Side-chain edits to a nanobody against a Mesorhizobium OmpR/PhoB-type domain

The starting design is a 118-residue nanobody (VHH), modelled against two helices and their connecting loop in an OmpR/PhoB-type domain-containing protein from Mesorhizobium.

Target: MTCPCCNQPVTAPMLADLIGDRSIGGLDAAVLSAVWRGKGMAVATERLFDAMYADDPDGGPSPTRMYKYLRRSVTRLEGLLDGTGWAVVAAGRRHSGYRLTMHRQEIDLAHNG

Starting design: EVQLVESGGGLVQPGGSLRLSCAASGFTFQDYWMSWVRQAPGKGLEWIGRITLKGKAKYNPSLKSLVTISRDNSKNTLYLQMNSLRAEDTATYYCARFNFAILSFDYWGQGTTVTVSS

Predicted structure:
Amino acid sequence: MTCPCCNQPVTAPMLADLIGDRSIGGLDAAVLSAVWRGKGMAVATERLFDAMYADDPDGGPSPTRMYKYLRRSVTRLEGLLDGTGWAVVAAGRRHSGYRLTMHRQEIDLAHNG
Amino acid sequence: EVQLVESGGGLVQPGGSLRLSCAASGFTFQDYWMSWVRQAPGKGLEWIGRITLKGKAKYNPSLKSLVTISRDNSKNTLYLQMNSLRAEDTATYYCARFNFAILSFDYWGQGTTVTVSS
């Protein structure tokens, strides 16, 4: 399992460490986990909603609120993943989903600078 | 061609039960949220509920105790079970496909009519 941007392994233990180290929870963790399973490929918005509301017996809020909370989670993940090299970015046809990406970090620490 | 065909409507006595079906074709049924909507004579459209890809249903709060939505993805069929029917449940019942890209229903069936009367 490798990231298409950097060809580095994208593994379940790595995800668990990231979530724990950055205290990522709730819908943010659900979104991150869903794109992580996508292995850098676009994950459609409908699949992200399935993941975000997996434990909701009603399947989640209205579609308008689902989009609002997804955008909010992506925004929060931008900050939560700062300095890690991982990012969740818009992807797919007409940006109809999100994907995991990693900026190359092998030679420097400019990532934070 | 996307097609949605409702069936199972008819005359039913007050207090009775009825199950409506919606046969879907022309698209990958399992990839779409589906909904039931009804229209009583001379009234506007009333949303009944929707069901997600994974079979989780959400209902109009005023109807929640009376209806159950389910789907069988192997048969490309959406179902509406209605119980304890009353005269005010007389309506044409439509199934509709939800399109997240436009946040709206993009295809509707022709409807099936339910009449609740003695």

Plausible as they may be, all structures and binding effects here are computed, not measured. Numbering runs sequentially along each chain, with no antibody scheme.

In the binder's CDR1, D31 forms a salt bridge with target R47, and W33 rests on target P63 and M66. In CDR2, R50 and K56 hydrogen-bond to the target's backbone, while L53 and K54 lie against target D50. In CDR3, F98, F100 and L103 gather around target P63. Each round edits the best design so far, called the reference.

Round 1. Is predicted binding preserved, improved or reduced following R50→T? Result: Greatly reduced. Binder R50 hydrogen-bonds to the backbone of target D58, in the loop. Threonine is probably too short to reach it, and the variant cannot be placed confidently.

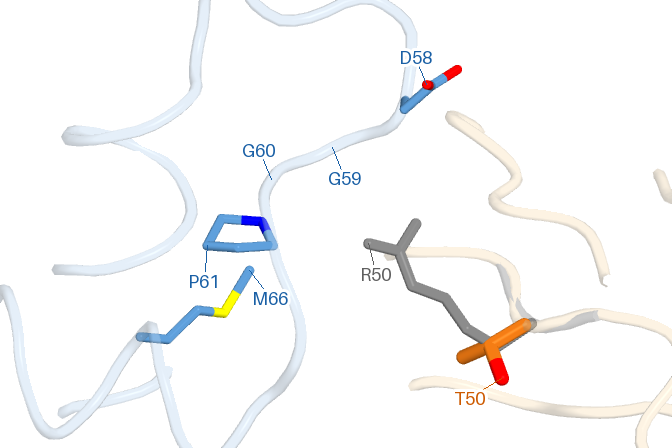
R50→T laid onto the reference pose, with the old side chain gray, the new one orange, and target residues D58 to P61 and M66 blue. In every panel, a dashed line is a polar contact in that particular model; the text goes by what most predictions agree on, which may be fewer bonds.

Round 2. Is the variant with R50→G and F100→H a weaker or stronger predicted partner? Result: Much weaker, it appears. Glycine removes the side chain that bonds to the loop. Histidine puts a smaller, more polar ring where F100 meets target E46, F49, P63, M66 and Y67. No reliable pose emerges, and either edit could contribute.

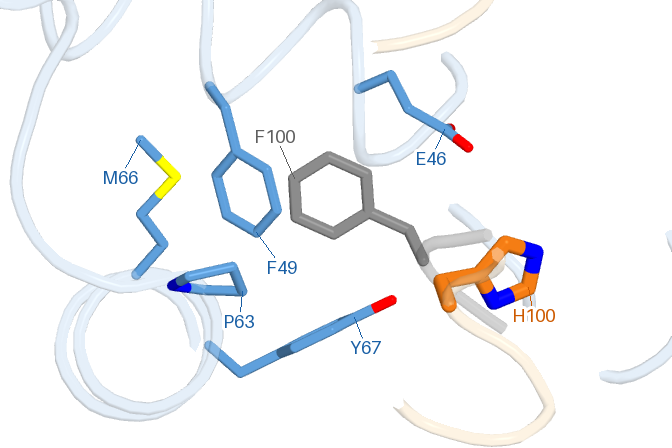
F100→H overlaid on the reference pose, among target E46, F49, P63, M66 and Y67.

Round 3. What does D31→N do to computed affinity? Result: Lowers it sharply. Asparagine keeps aspartate's size but lacks the charge that pairs with target R47. The variant's placement is uncertain, but such a loss from a small edit suggests that the charge matters.

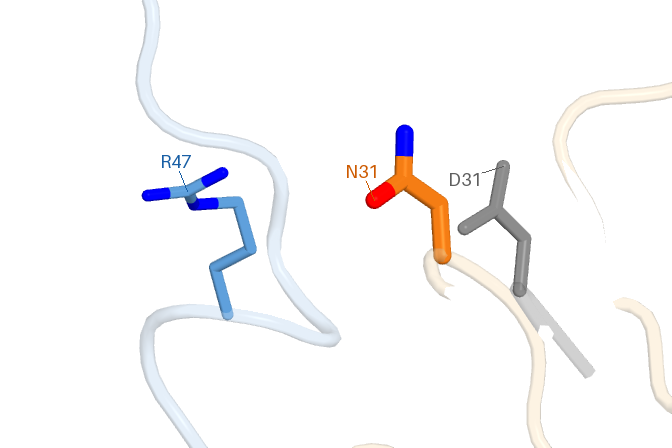
D31→N beside target R47.

Round 4. Say we build R50→K and K58→R into the binder. Gain, loss or no real change in modelled binding? Result: A large loss. R50 bonds to the target loop, whereas K58 only grazes it. Both positions stay positive, yet no convincing pose results, so charge alone seems insufficient.

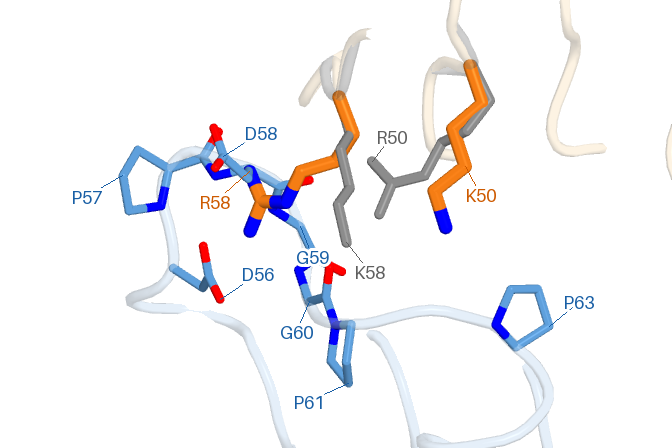
R50→K and K58→R overlaid on the reference pose, along target D56 to P61 and P63.

Round 5. Would you expect R50→K alone to destabilise the complex? Result: Yes, it is predicted to be strongly destabilised. This edit is enough to leave the pose in doubt. Lysine's single amine may not reproduce the reach and geometry of arginine's bond to the target D58 backbone.

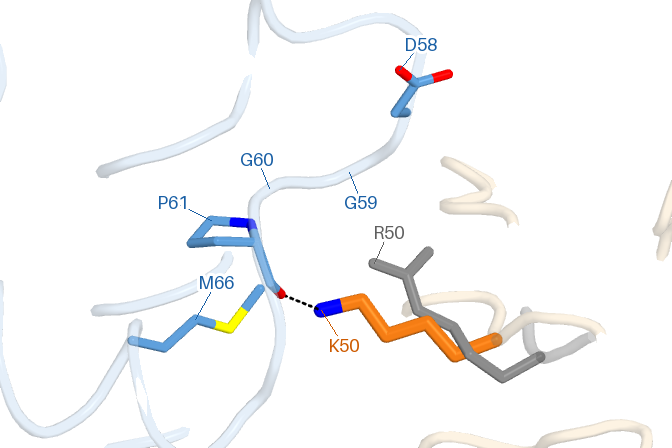
R50→K near target D58 to P61 and M66.

Round 6. Should L53→V be considered a downgrade from the reference? Result: Yes, a predicted downgrade. Binder L53 leans on target R47 and D50. Valine is shorter and may cover this helix surface less well, though there is no dependable pose to confirm it.

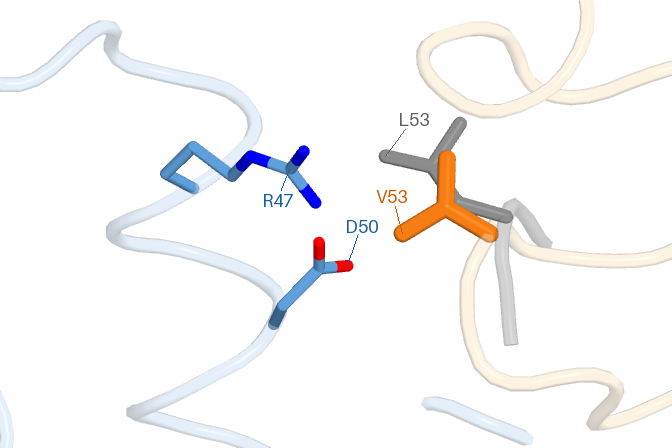
L53→V beside target R47 and D50.

Round 7. Is predicted binding preserved, improved or reduced following T52→R and K54→Q? Result: Greatly reduced. T52 only brushes target G59, and K54 lies against target D50. Arginine may be hard to accommodate, and glutamine removes a positive charge near an acid. The pose is unresolved, and the two effects cannot be separated.

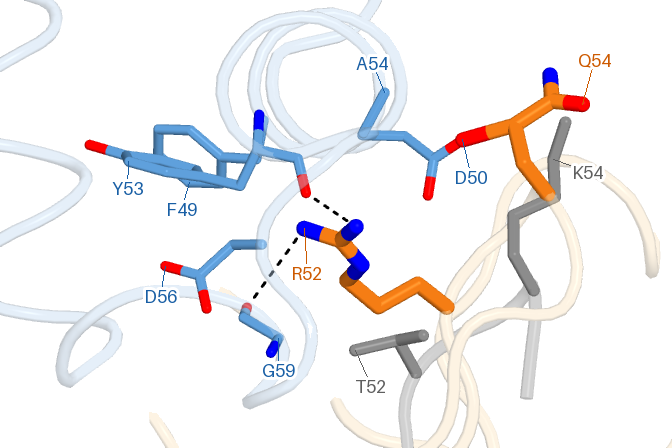
T52→R and K54→Q with target F49, D50, Y53, A54, D56 and G59.

Round 8. Is the F100→M variant a weaker or stronger predicted partner? Result: Stronger, it appears, and it becomes the reference. Methionine keeps the packing against target E46, F49 and Y67 and the backbone hydrogen bond to Y67, but gives up target P63 and M66. A flexible chain may fit more comfortably than a ring, although the contacts alone do not explain the gain.

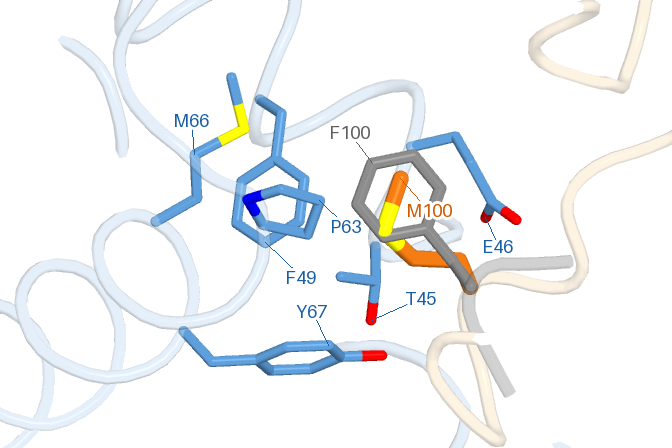
F100→M among target E46, F49, P63, M66 and Y67.

Round 9. What do A101→W and L103→F do to computed affinity? Result: Lower it sharply. A101 sits at the edge of target Y67, while L103 fits against target P63 and Y67. Two larger side chains could crowd this helix, but no trustworthy pose shows whether either does.

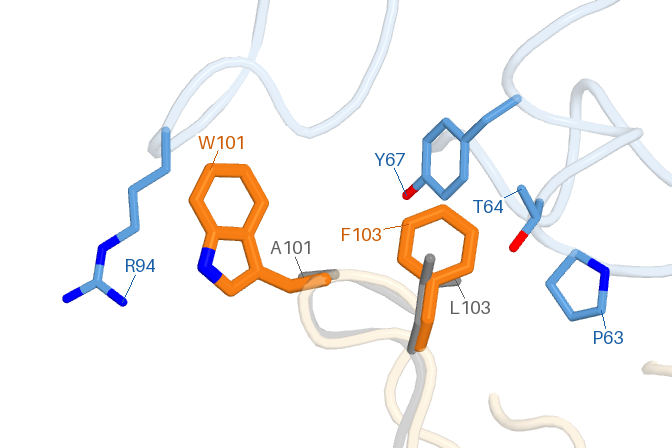
A101→W and L103→F overlaid on the reference pose, near target P63, T64, Y67 and R94.

Round 10. Say we introduce F98→I. Gain, loss or no real change in modelled binding? Result: A large loss. F98 rests on target P63, and aromatic faces often pair well with proline rings. Isoleucine offers no such face, which may be why the variant has no settled pose.

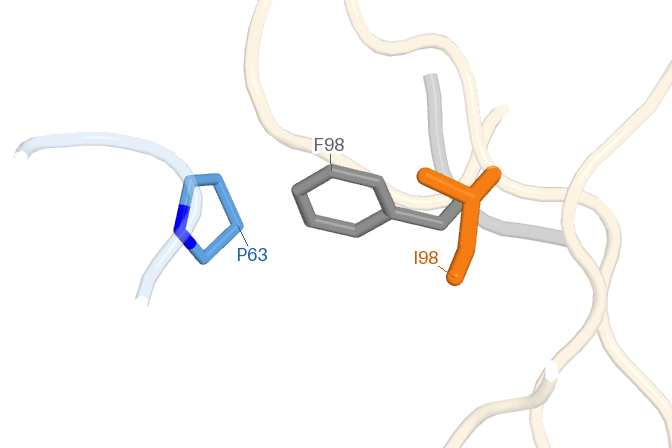
F98→I beside target P63.

Round 11. Would you expect F98→I with M100→F to destabilise the complex? Result: Yes, severe destabilisation is predicted. Position 98 again loses its ring against target P63, and placement is again uncertain. Restoring phenylalanine at 100, where methionine meets target E46, F49 and Y67, does not rescue the design.

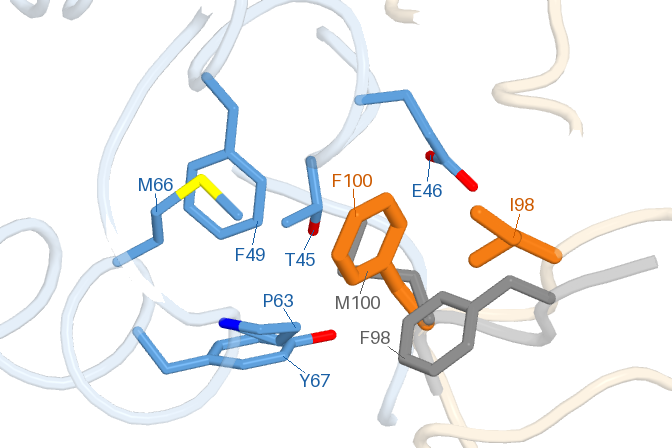
F98→I and M100→F with target E46, F49, P63, M66 and Y67.

Round 12. Should the variant with D31→K and A57→Y count as a downgrade? Result: Yes, a steep predicted downgrade. Lysine replaces the partner of target R47 with a like charge, which probably repels it. Tyrosine adds bulk where A57 skims target P57 and D58. No clear pose emerges, and neither edit is isolated.

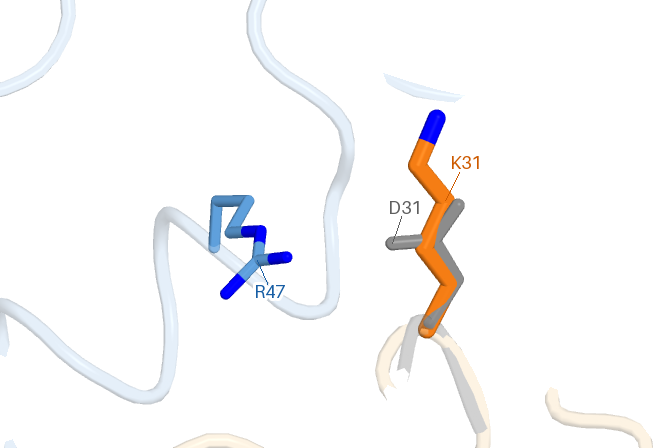
D31→K overlaid on the reference pose, beside target R47.

Round 13. Is predicted binding preserved, improved or reduced following M100→Y? Result: Greatly reduced. M100 nestles among target E46, F49 and Y67, while the tyrosine variant cannot be placed reliably. Since phenylalanine does fit here, the extra hydroxyl may be too bulky or costly to bury.

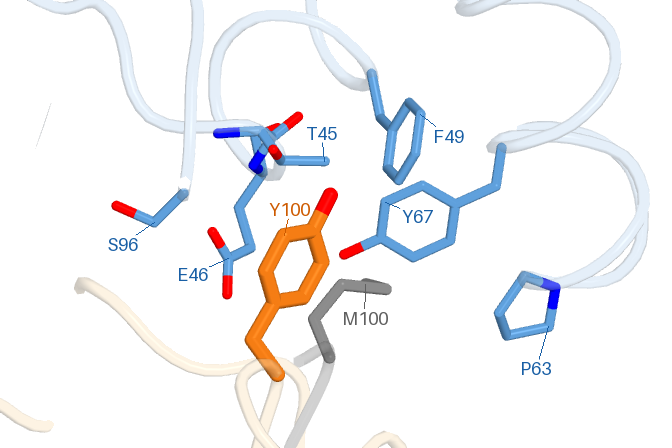
M100→Y overlaid on the reference pose, among target E46, F49, P63 and Y67.

Round 14. Is the W33→Y variant a weaker or stronger predicted partner? Result: Stronger, it appears, and the edit joins M100 in the reference. Tyrosine keeps contact with target M66, trades target P63 for E46, and hydrogen-bonds to target D50. Binder T52 and M100 now press against target G59 and P63 respectively, and the K54 backbone bonds to target D50. These gains seem to outweigh the bonds lost from binder K56 and K58 to the backbone of target Y53 and G60.

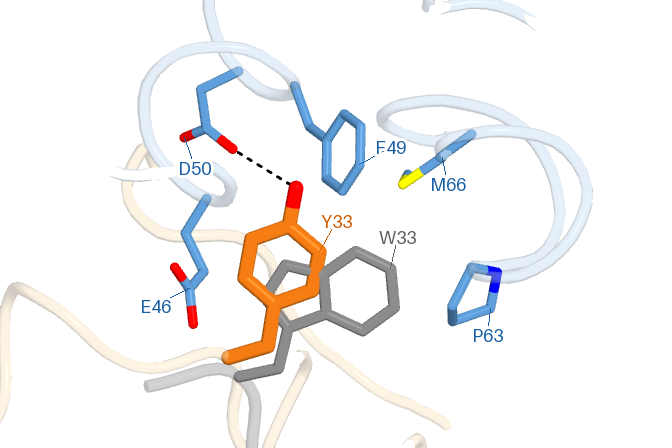
W33→Y among target E46, F49, D50, P63 and M66.

Round 15. What do R50→H and T52→H do to computed affinity? Result: Lower it sharply. In this reference, R50 bonds to the backbone of target D58 and G60, and T52 touches target G59. Histidine may fall short at 50 or fit awkwardly at 52, but the pose is too uncertain to tell.

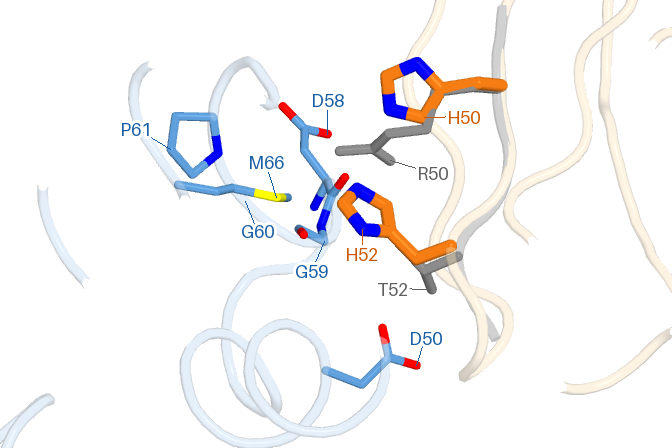
R50→H and T52→H overlaid on the reference pose, near target D50, D58 to P61 and M66.

Round 16. Say we build in D31→W. Gain, loss or no real change in modelled binding? Result: A large loss. Tryptophan cannot form the salt bridge with target R47, and no firm pose results. Asparagine, lysine and tryptophan differ widely, so the missing negative charge is the likeliest common cause.

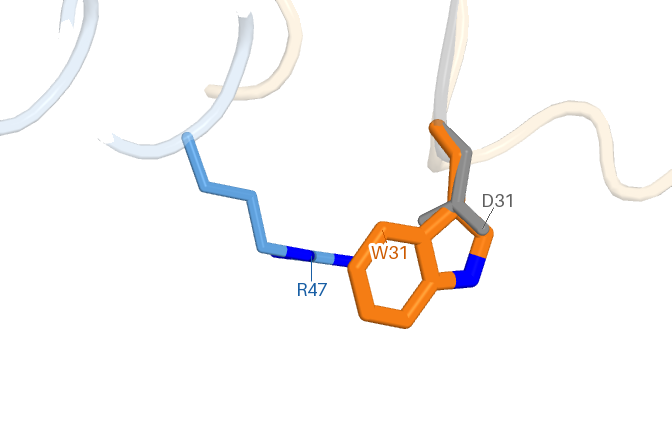
D31→W overlaid on the reference pose, beside target R47.

Round 17. Would you expect T52→M with K54→A to destabilise the complex? Result: No, it is predicted to be stabilised, and both edits enter the reference. Where threonine meets only target G59, methionine reaches a largely hydrophobic patch of target F49, D50, Y53 and M66. Binder A54 keeps the backbone bond to target D50, which needs no long side chain. Binder Y33 gains a bond to the target E46 backbone, and R50 shifts its bonds from target D58 and G60 to G59 and P61. The new packing is a plausible cause, but the credit belongs to the pair.

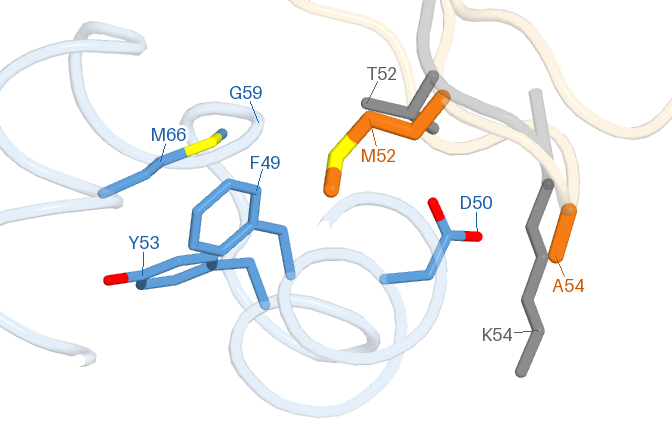
T52→M and K54→A with target F49, D50, Y53, G59 and M66.

Round 18. Should the variant with M52→R and K58→N count as a downgrade? Result: Yes, a steep predicted downgrade. Arginine brings charge to the patch that M52 covers. Asparagine may be too short to keep the bonds that K58 now makes to the backbone of target D58 and G60. Either could explain the lack of a credible pose.

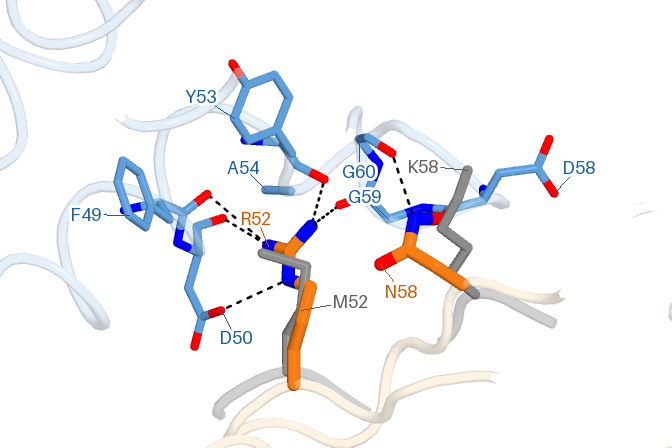
M52→R and K58→N with target F49, D50, Y53 and D58 to G60.

Round 19. Is predicted binding preserved, improved or reduced following R50→W? Result: Reduced. Tryptophan settles against target P63 but gives up arginine's bonds to the backbone of target G59 and P61. Binder Y33 and M52 lose contact with target M66, and K58 loses its bond to target D58. The added packing, including binder K56 on target P57, apparently does not compensate.

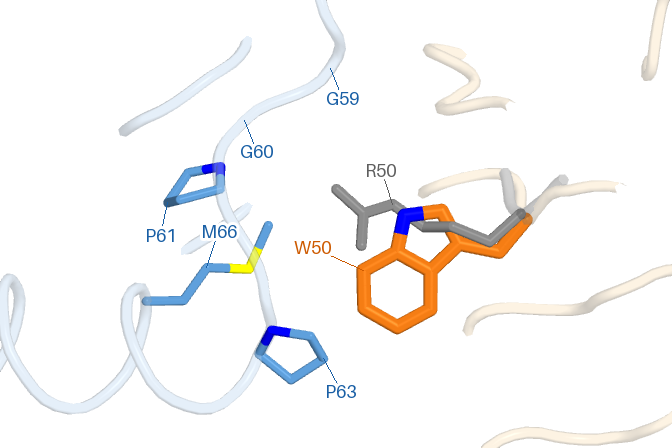
R50→W near target G59, G60, P61, P63 and M66.

The best design overall is that of round 17. It carries W33→Y, T52→M, K54→A and F100→M, has a confidently modelled interface, and is predicted to bind far better than the start.

Final design: EVQLVESGGGLVQPGGSLRLSCAASGFTFQDYYMSWVRQAPGKGLEWIGRIMLAGKAKYNPSLKSLVTISRDNSKNTLYLQMNSLRAEDTATYYCARFNMAILSFDYWGQGTTVTVSS

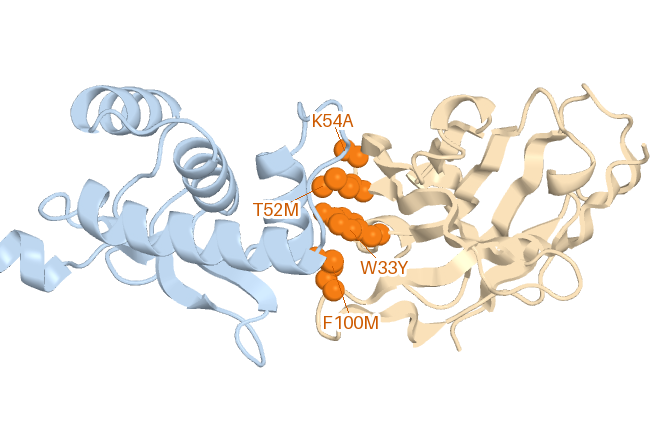
The final complex, with the target pale blue, the binder pale orange, and side chains that differ from the start as orange spheres.

Against the target's helices, the predictions favor a binder with flexible hydrophobic side chains: methionine at 100, and methionine at 52 alongside alanine at 54. They favor tyrosine at 33, which both packs and hydrogen-bonds, leucine over valine at 53, and an aromatic F98 with L103 around target P63.

Along the target's loop, they favor long hydrogen-bond donors, especially arginine at binder position 50, with K56 and K58 also reaching the backbone. Aspartate at 31 is preferred in every comparison, although its salt bridge is not among the final model's main contacts.

The predictions weigh against replacing binder R50, even with lysine, removing the acid at 31, or using isoleucine at 98 or tyrosine at 100. Arginine at 52 and extra bulk at 101 and 103 also look unfavorable, though that evidence comes only from paired edits.